Biochemist: What is the target, and where does the binder sit?

Structural biologist: It is a carboxypeptidase regulatory-like domain-containing protein from an Actinomycetes bacterium. The site is a face of beta strands and neighbouring loops, met by the strands of a 93-residue minibinder. All structures and outcomes here are computed predictions, untested by experiment.

Biochemist: The target sequence is: MTKLVGRVTVHGGEKVAETAVVELHNSVGDVVDQVQVDADGRYTYHLAPGSWSLNIWDAHGHRGKAEVELAEGDEKSCDIDLKEPEGGH

The starting binder is: LSLLELAKEKFGAKEAIVIEEEKDFLGAVLKVPPSSKFIKNPNMKPSLQVRIYKRKGKYRIFMNVLDKNGKIIEIFRKEGDSADEAFEKILKQ

Backbone model:
Amino acid sequence: MTKLVGRVTVHGGEKVAETAVVELHNSVGDVVDQVQVDADGRYTYHLAPGSWSLNIWDAHGHRGKAEVELAEGDEKSCDIDLKEPEGGH
Amino acid sequence: LSLLELAKEKFGAKEAIVIEEEKDFLGAVLKVPPSSKFIKNPNMKPSLQVRIYKRKGKYRIFMNVLDKNGKIIEIFRKEGDSADEAFEKILKQ
């Protein structure tokens, strides 16, 4: 079992993405879960070891993506800064 | 009919913020009237977050209802053999 944590921001990290949803996809691309960040923009997932993808979005059209590799017993931090919907600057 | 236009029609939305749209995938925020049946009290935001996936001949939809602060307070997850079927399952809630 592993732990993945992180913080979601906008505007180059200057502002917390208070309403962001962190969508979890498994290694074959299926969406398996979602969690909304807390008031500080933080999220937590407890995951099996392996490859995972995050698809992050908010109600203002900002979006982000990340890929992580987790080994047994890992605790990793993955901070994501969201971009405007017409392509990441 | 695109997934976006179908979603707007099904939920009665005239405006949307499109986060991502592909042939087999939609991520959007739909602006709905305050009279929508999903907006059950004044603390609910009159918008719906929608994620629609087509995989292996099935359509899976996540639809989220928010409070005025943008916190998710209700989640609908439905699946169907067509987008229309999956949307209709949400509408029958």

What does the binder mutation F62R do?

Structural biologist: Predicted binding is weaker. F62, on strand 4, rests against the target's V31 and Q34, and the mutant has no reliable placement on the target. A charged group probably makes a poor neighbour for the nonpolar valine.

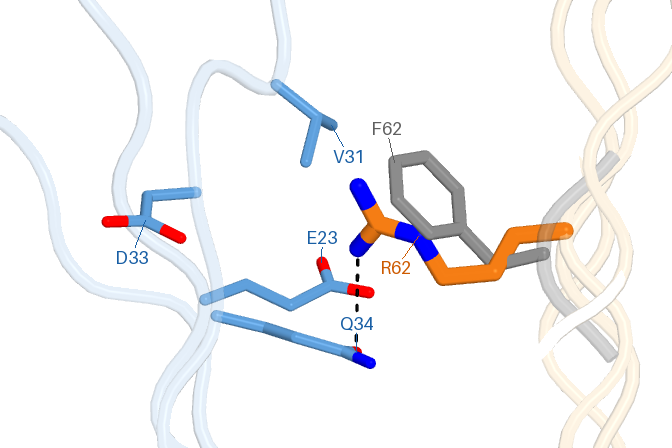
F62R near target E23, V31, D33 and Q34, with the old side chain gray, the new one orange and target residues blue. Here and below, any dashes link polar atoms that lie close in one sampled model; the text goes by what most predictions agree on, which may be fewer bonds.

Biochemist: And I19K, on strand 1?

Structural biologist: It is predicted to be harmful. I19 lies against target W57 and R63, whereas lysine leaves the binding arrangement uncertain. It may both spoil hydrophobic packing and repel the arginine.

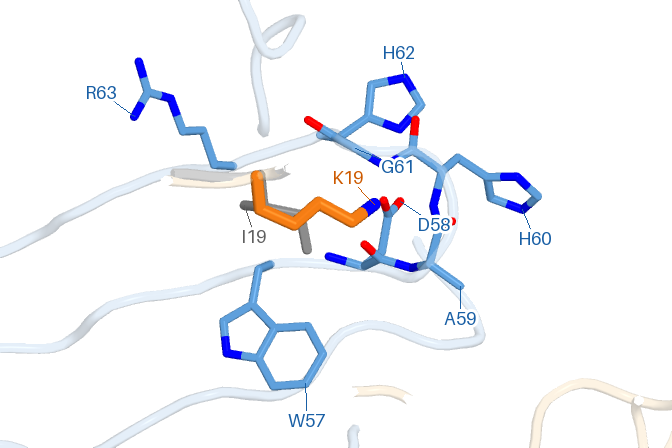
I19K overlaid on the earlier design's pose, with target W57 through R63.

Biochemist: What about its neighbour, with E20Y?

Structural biologist: The predicted effect is negative. E20 forms salt bridges with target R63 and K65, which neutral tyrosine cannot do. That may be why no convincing complex emerges.

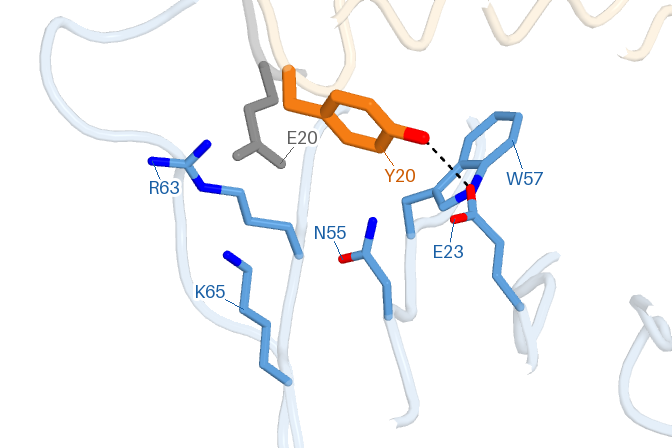
E20Y with target E23, N55, W57, R63 and K65.

Biochemist: How does E20K/R60I fare?

Structural biologist: Predicted binding weakens, and the mutant cannot be placed with confidence. E20K reverses the charge facing target R63 and K65, while R60I replaces a strand 4 residue that only grazes target V31. This pair alone cannot separate their effects.

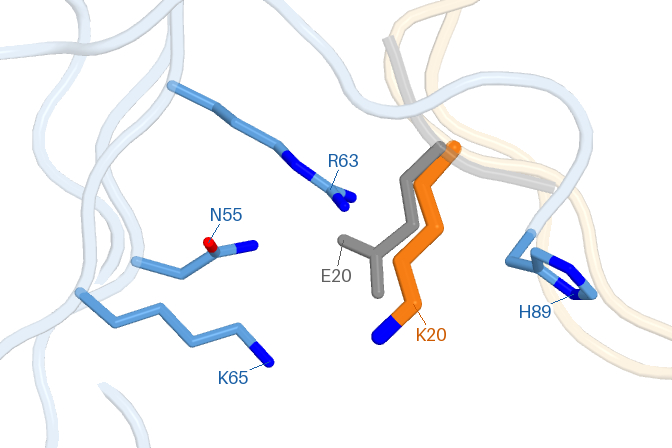
E20K with target N55, R63, K65 and H89.

Biochemist: What happens with R51N, on strand 3?

Structural biologist: That mutation is predicted to be harmful. R51 pairs with the charge of target E23 and leans on W57. Asparagine, short and neutral, probably fills neither role, though the mutant's contacts are unresolved.

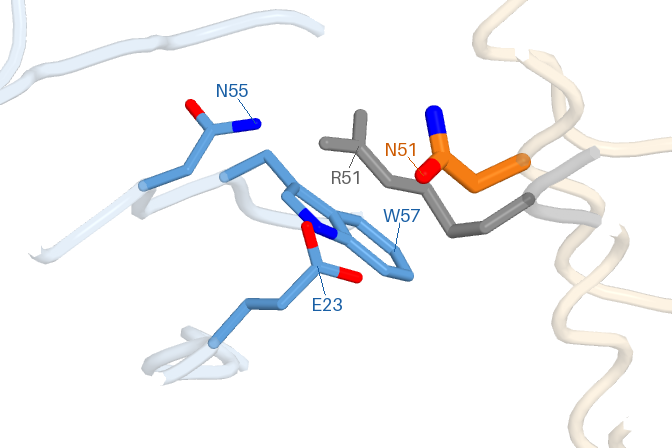
R51N with target E23, N55 and W57.

Biochemist: And E20D/F62D?

Structural biologist: The predicted effect is negative, with no dependable bound structure. D20 keeps the charge but has less reach toward target R63 and K65, and D62 puts an acid where a ring met target V31 and Q34. Either or both could be responsible.

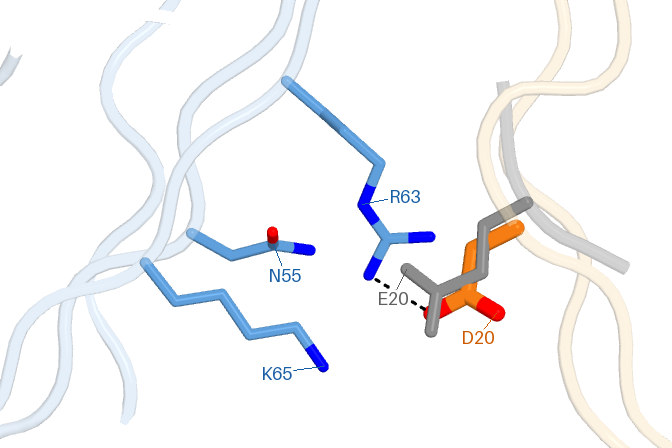
E20D with target N55, R63 and K65.

Biochemist: What does R51I do?

Structural biologist: It gives weaker predicted binding and an uncertain placement. Isoleucine might in principle touch target W57, but it cannot replace the salt bridge to E23. Together with R51N, this suggests that arginine's charge or reach matters.

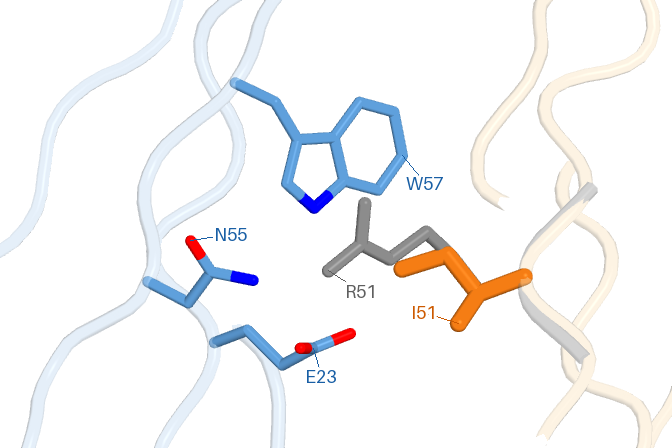
R51I overlaid on the earlier design's pose, with target E23, N55 and W57.

Biochemist: How about I72Y, in a binder loop?

Structural biologist: It is predicted to be harmful. I72 nestles against target Q36, with a backbone hydrogen bond to it as well. No trustworthy arrangement appears with tyrosine, whose ring may be too bulky there.

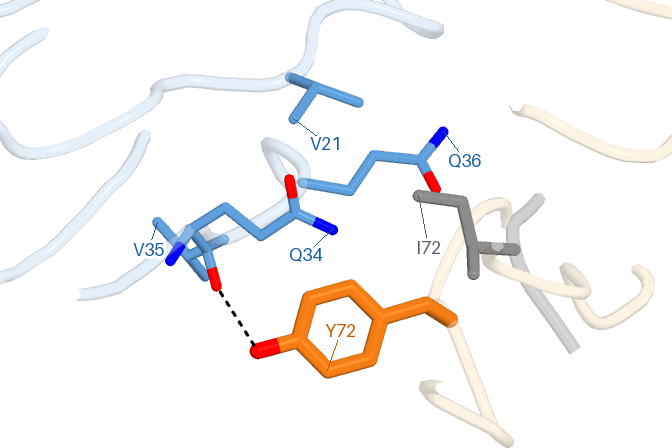
I72Y with target V21, Q34, V35 and Q36.

Biochemist: And E20K by itself?

Structural biologist: Predicted binding is weaker, so this mutation needs no help from R60I to do damage. The complex is poorly defined, plausibly because attraction to target R63 and K65 turns into repulsion.

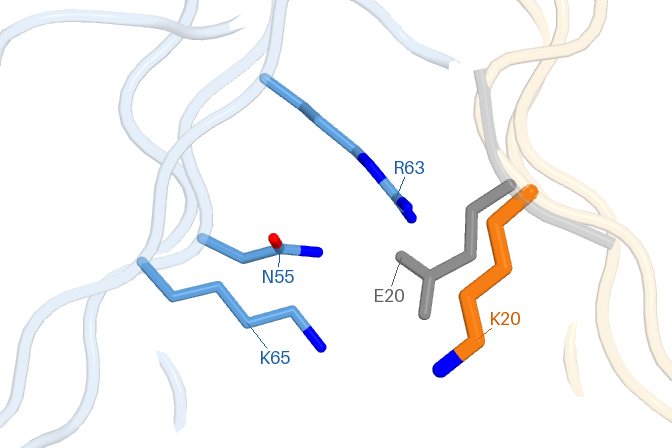
E20K overlaid on the earlier design's pose, with target N55, R63 and K65.

Biochemist: What comes of I72V?

Structural biologist: Its predicted effect is negative, and the binder's position becomes unreliable. Valine is just one carbon smaller, and the old contacts with target Q36 do not readily explain this. With tyrosine also unfavourable, the spot may need a close fit.

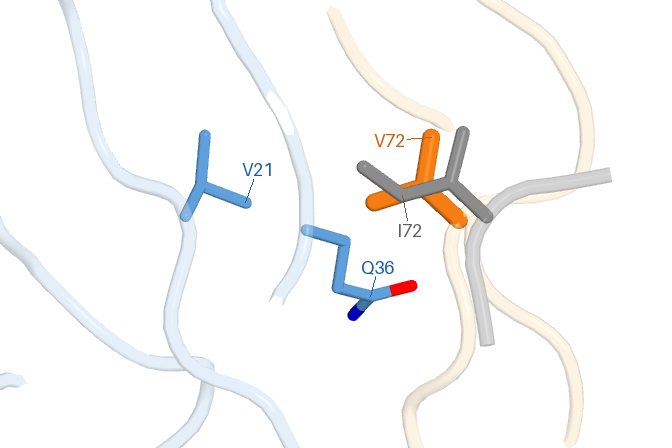
I72V with target V21 and Q36.

Biochemist: And N64S, on strand 4?

Structural biologist: This is predicted to be harmful. N64 hydrogen bonds to target Q34, and serine may be too short to do so, although the mutant yields no clear interface to inspect. The starting binder remains the best design so far.

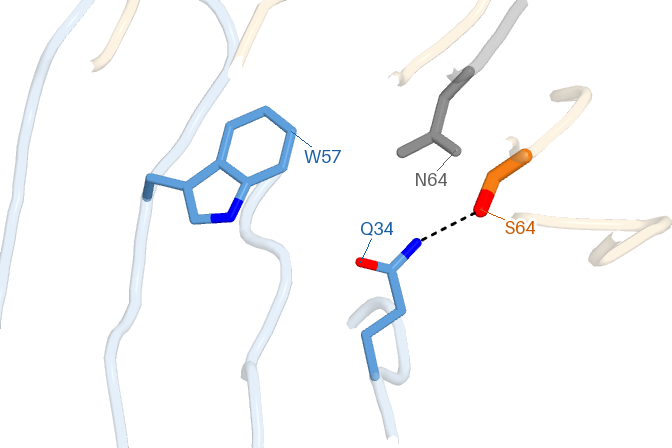
N64S with target Q34 and W57.

Biochemist: What about Q49Y, on strand 3?

Structural biologist: Predicted binding is stronger, and this becomes the best design so far. Q49 sits against target W57; tyrosine keeps that contact and adds a hydrogen bond to target E23. A ring tipped with a hydroxyl seems to suit these aromatic and acidic neighbours.

Elsewhere, binder Y53 gains contact with target D30 and a hydrogen bond to the V31 backbone, and binder R60 forms a salt bridge with D30. Binder R51 comes away from target W57.

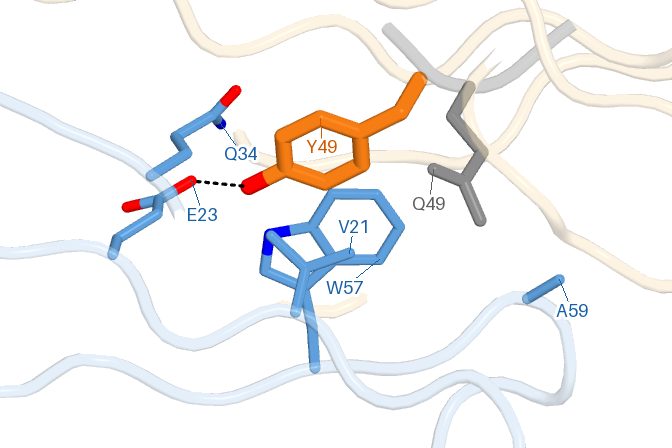
Q49Y with target V21, E23, Q34, W57 and A59.

Biochemist: With Q49Y kept, what does F62L do?

Structural biologist: The predicted effect is strongly positive, so F62L is kept too. In this background F62 rests on target V31, while leucine only brushes V31 and Q34. That lighter contact does not itself explain the gain. However, binder V29 now meets target W57, and binder R51 meets V31, so a smaller, still nonpolar residue may let the surfaces settle together.

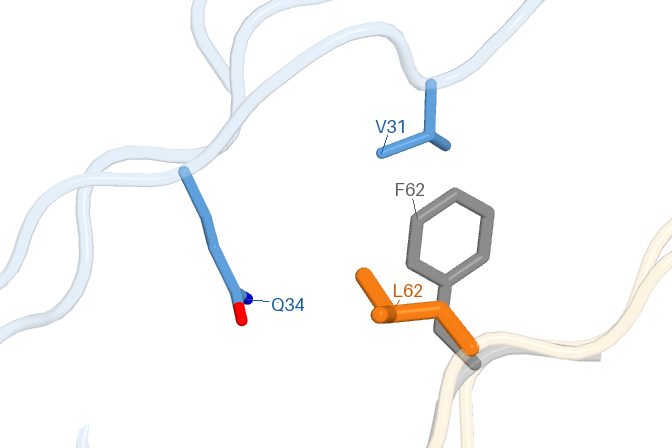
F62L with target V31 and Q34.

Biochemist: How does I75G, on strand 5, compare with that design?

Structural biologist: It is predicted to be harmless, with essentially no change. I75 only skims target Q34, and glycine makes no persistent contact, so this side chain seems to contribute little. The mutation is not carried forward.

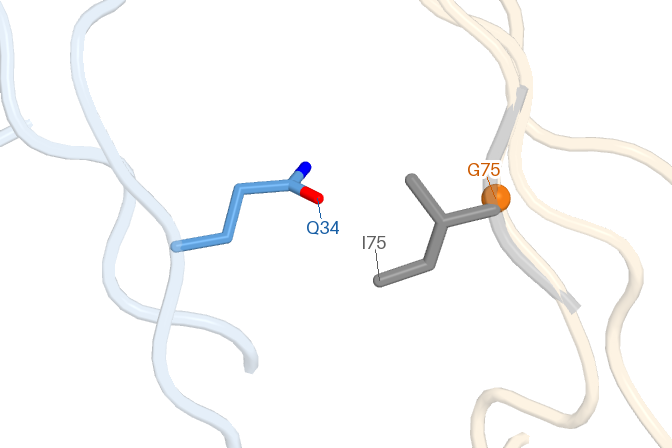
I75G with target Q34.

Biochemist: And V29Q, on strand 2?

Structural biologist: Predicted binding is much weaker, so valine stays. V29 presses against target W57, whereas glutamine makes only glancing contact with D58 and A59. Binder I17 also loses its contact with target H60. A longer, polar side chain probably fits badly in this hydrophobic patch.

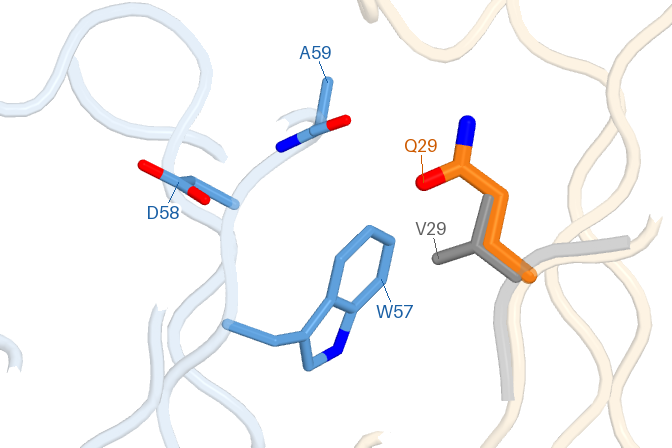
V29Q with target W57, D58 and A59.

Biochemist: What about I17L/F25Q?

Structural biologist: The pair is predicted to be helpful, and both mutations are kept. On strand 1, I17 touches target H60, and leucine extends that packing to G61. On strand 2, F25 has no lasting target contact, while glutamine just reaches target H25. A backbone hydrogen bond between binder I19 and target R63 is lost. Better packing along the target loop may contribute, but neither mutation can be credited alone.

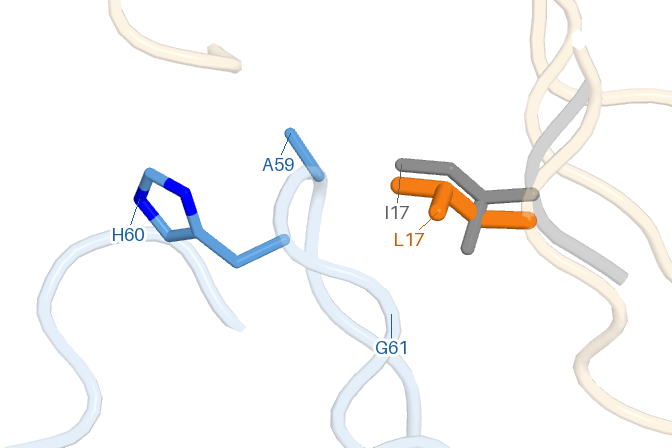
I17L with target A59, H60 and G61.

Biochemist: Which design is best overall?

Structural biologist: The I17L/F25Q/Q49Y/F62L mutant, with much stronger predicted binding than the start and a confidently modelled interface. Its sequence is: LSLLELAKEKFGAKEALVIEEEKDQLGAVLKVPPSSKFIKNPNMKPSLYVRIYKRKGKYRILMNVLDKNGKIIEIFRKEGDSADEAFEKILKQ

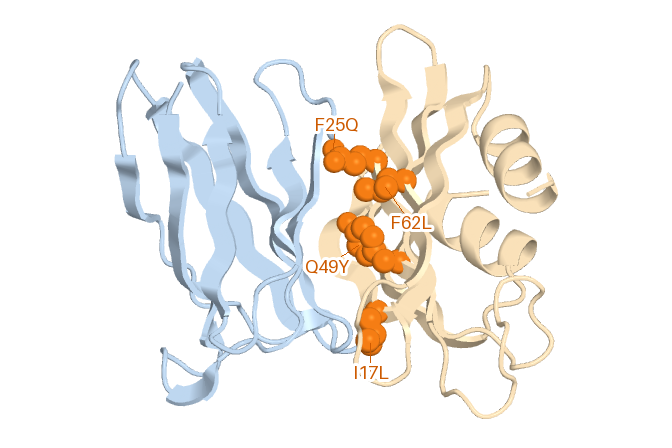
The whole final complex, with the target pale blue, the binder pale orange and side chains that differ from the start as orange spheres.

Biochemist: So what does this target want from a binder?

Structural biologist: The predictions favor nonpolar packing around target W57, supplied by binder I19, V29, Y49 and L66, with L17 against target H60 and G61. They also favor matched charges around that patch: binder E20 facing target K65, binder R51 and the Y49 hydroxyl facing target E23, and binder R55 and R60 facing target D30. Binder Y53 hydrogen bonds to D30 as well, though Y53, R55 and L66 are never varied here.

Along the rest of the site, the favored binder residues are asparagine at 64 to reach target Q34, isoleucine at 72 beside target V21 and Q36, and leucine rather than phenylalanine at 62. The predictions argue against charge at 19 or 62, glutamine at 29, losing the acid at 20 or the arginine at 51, shortening 64, and resizing 72.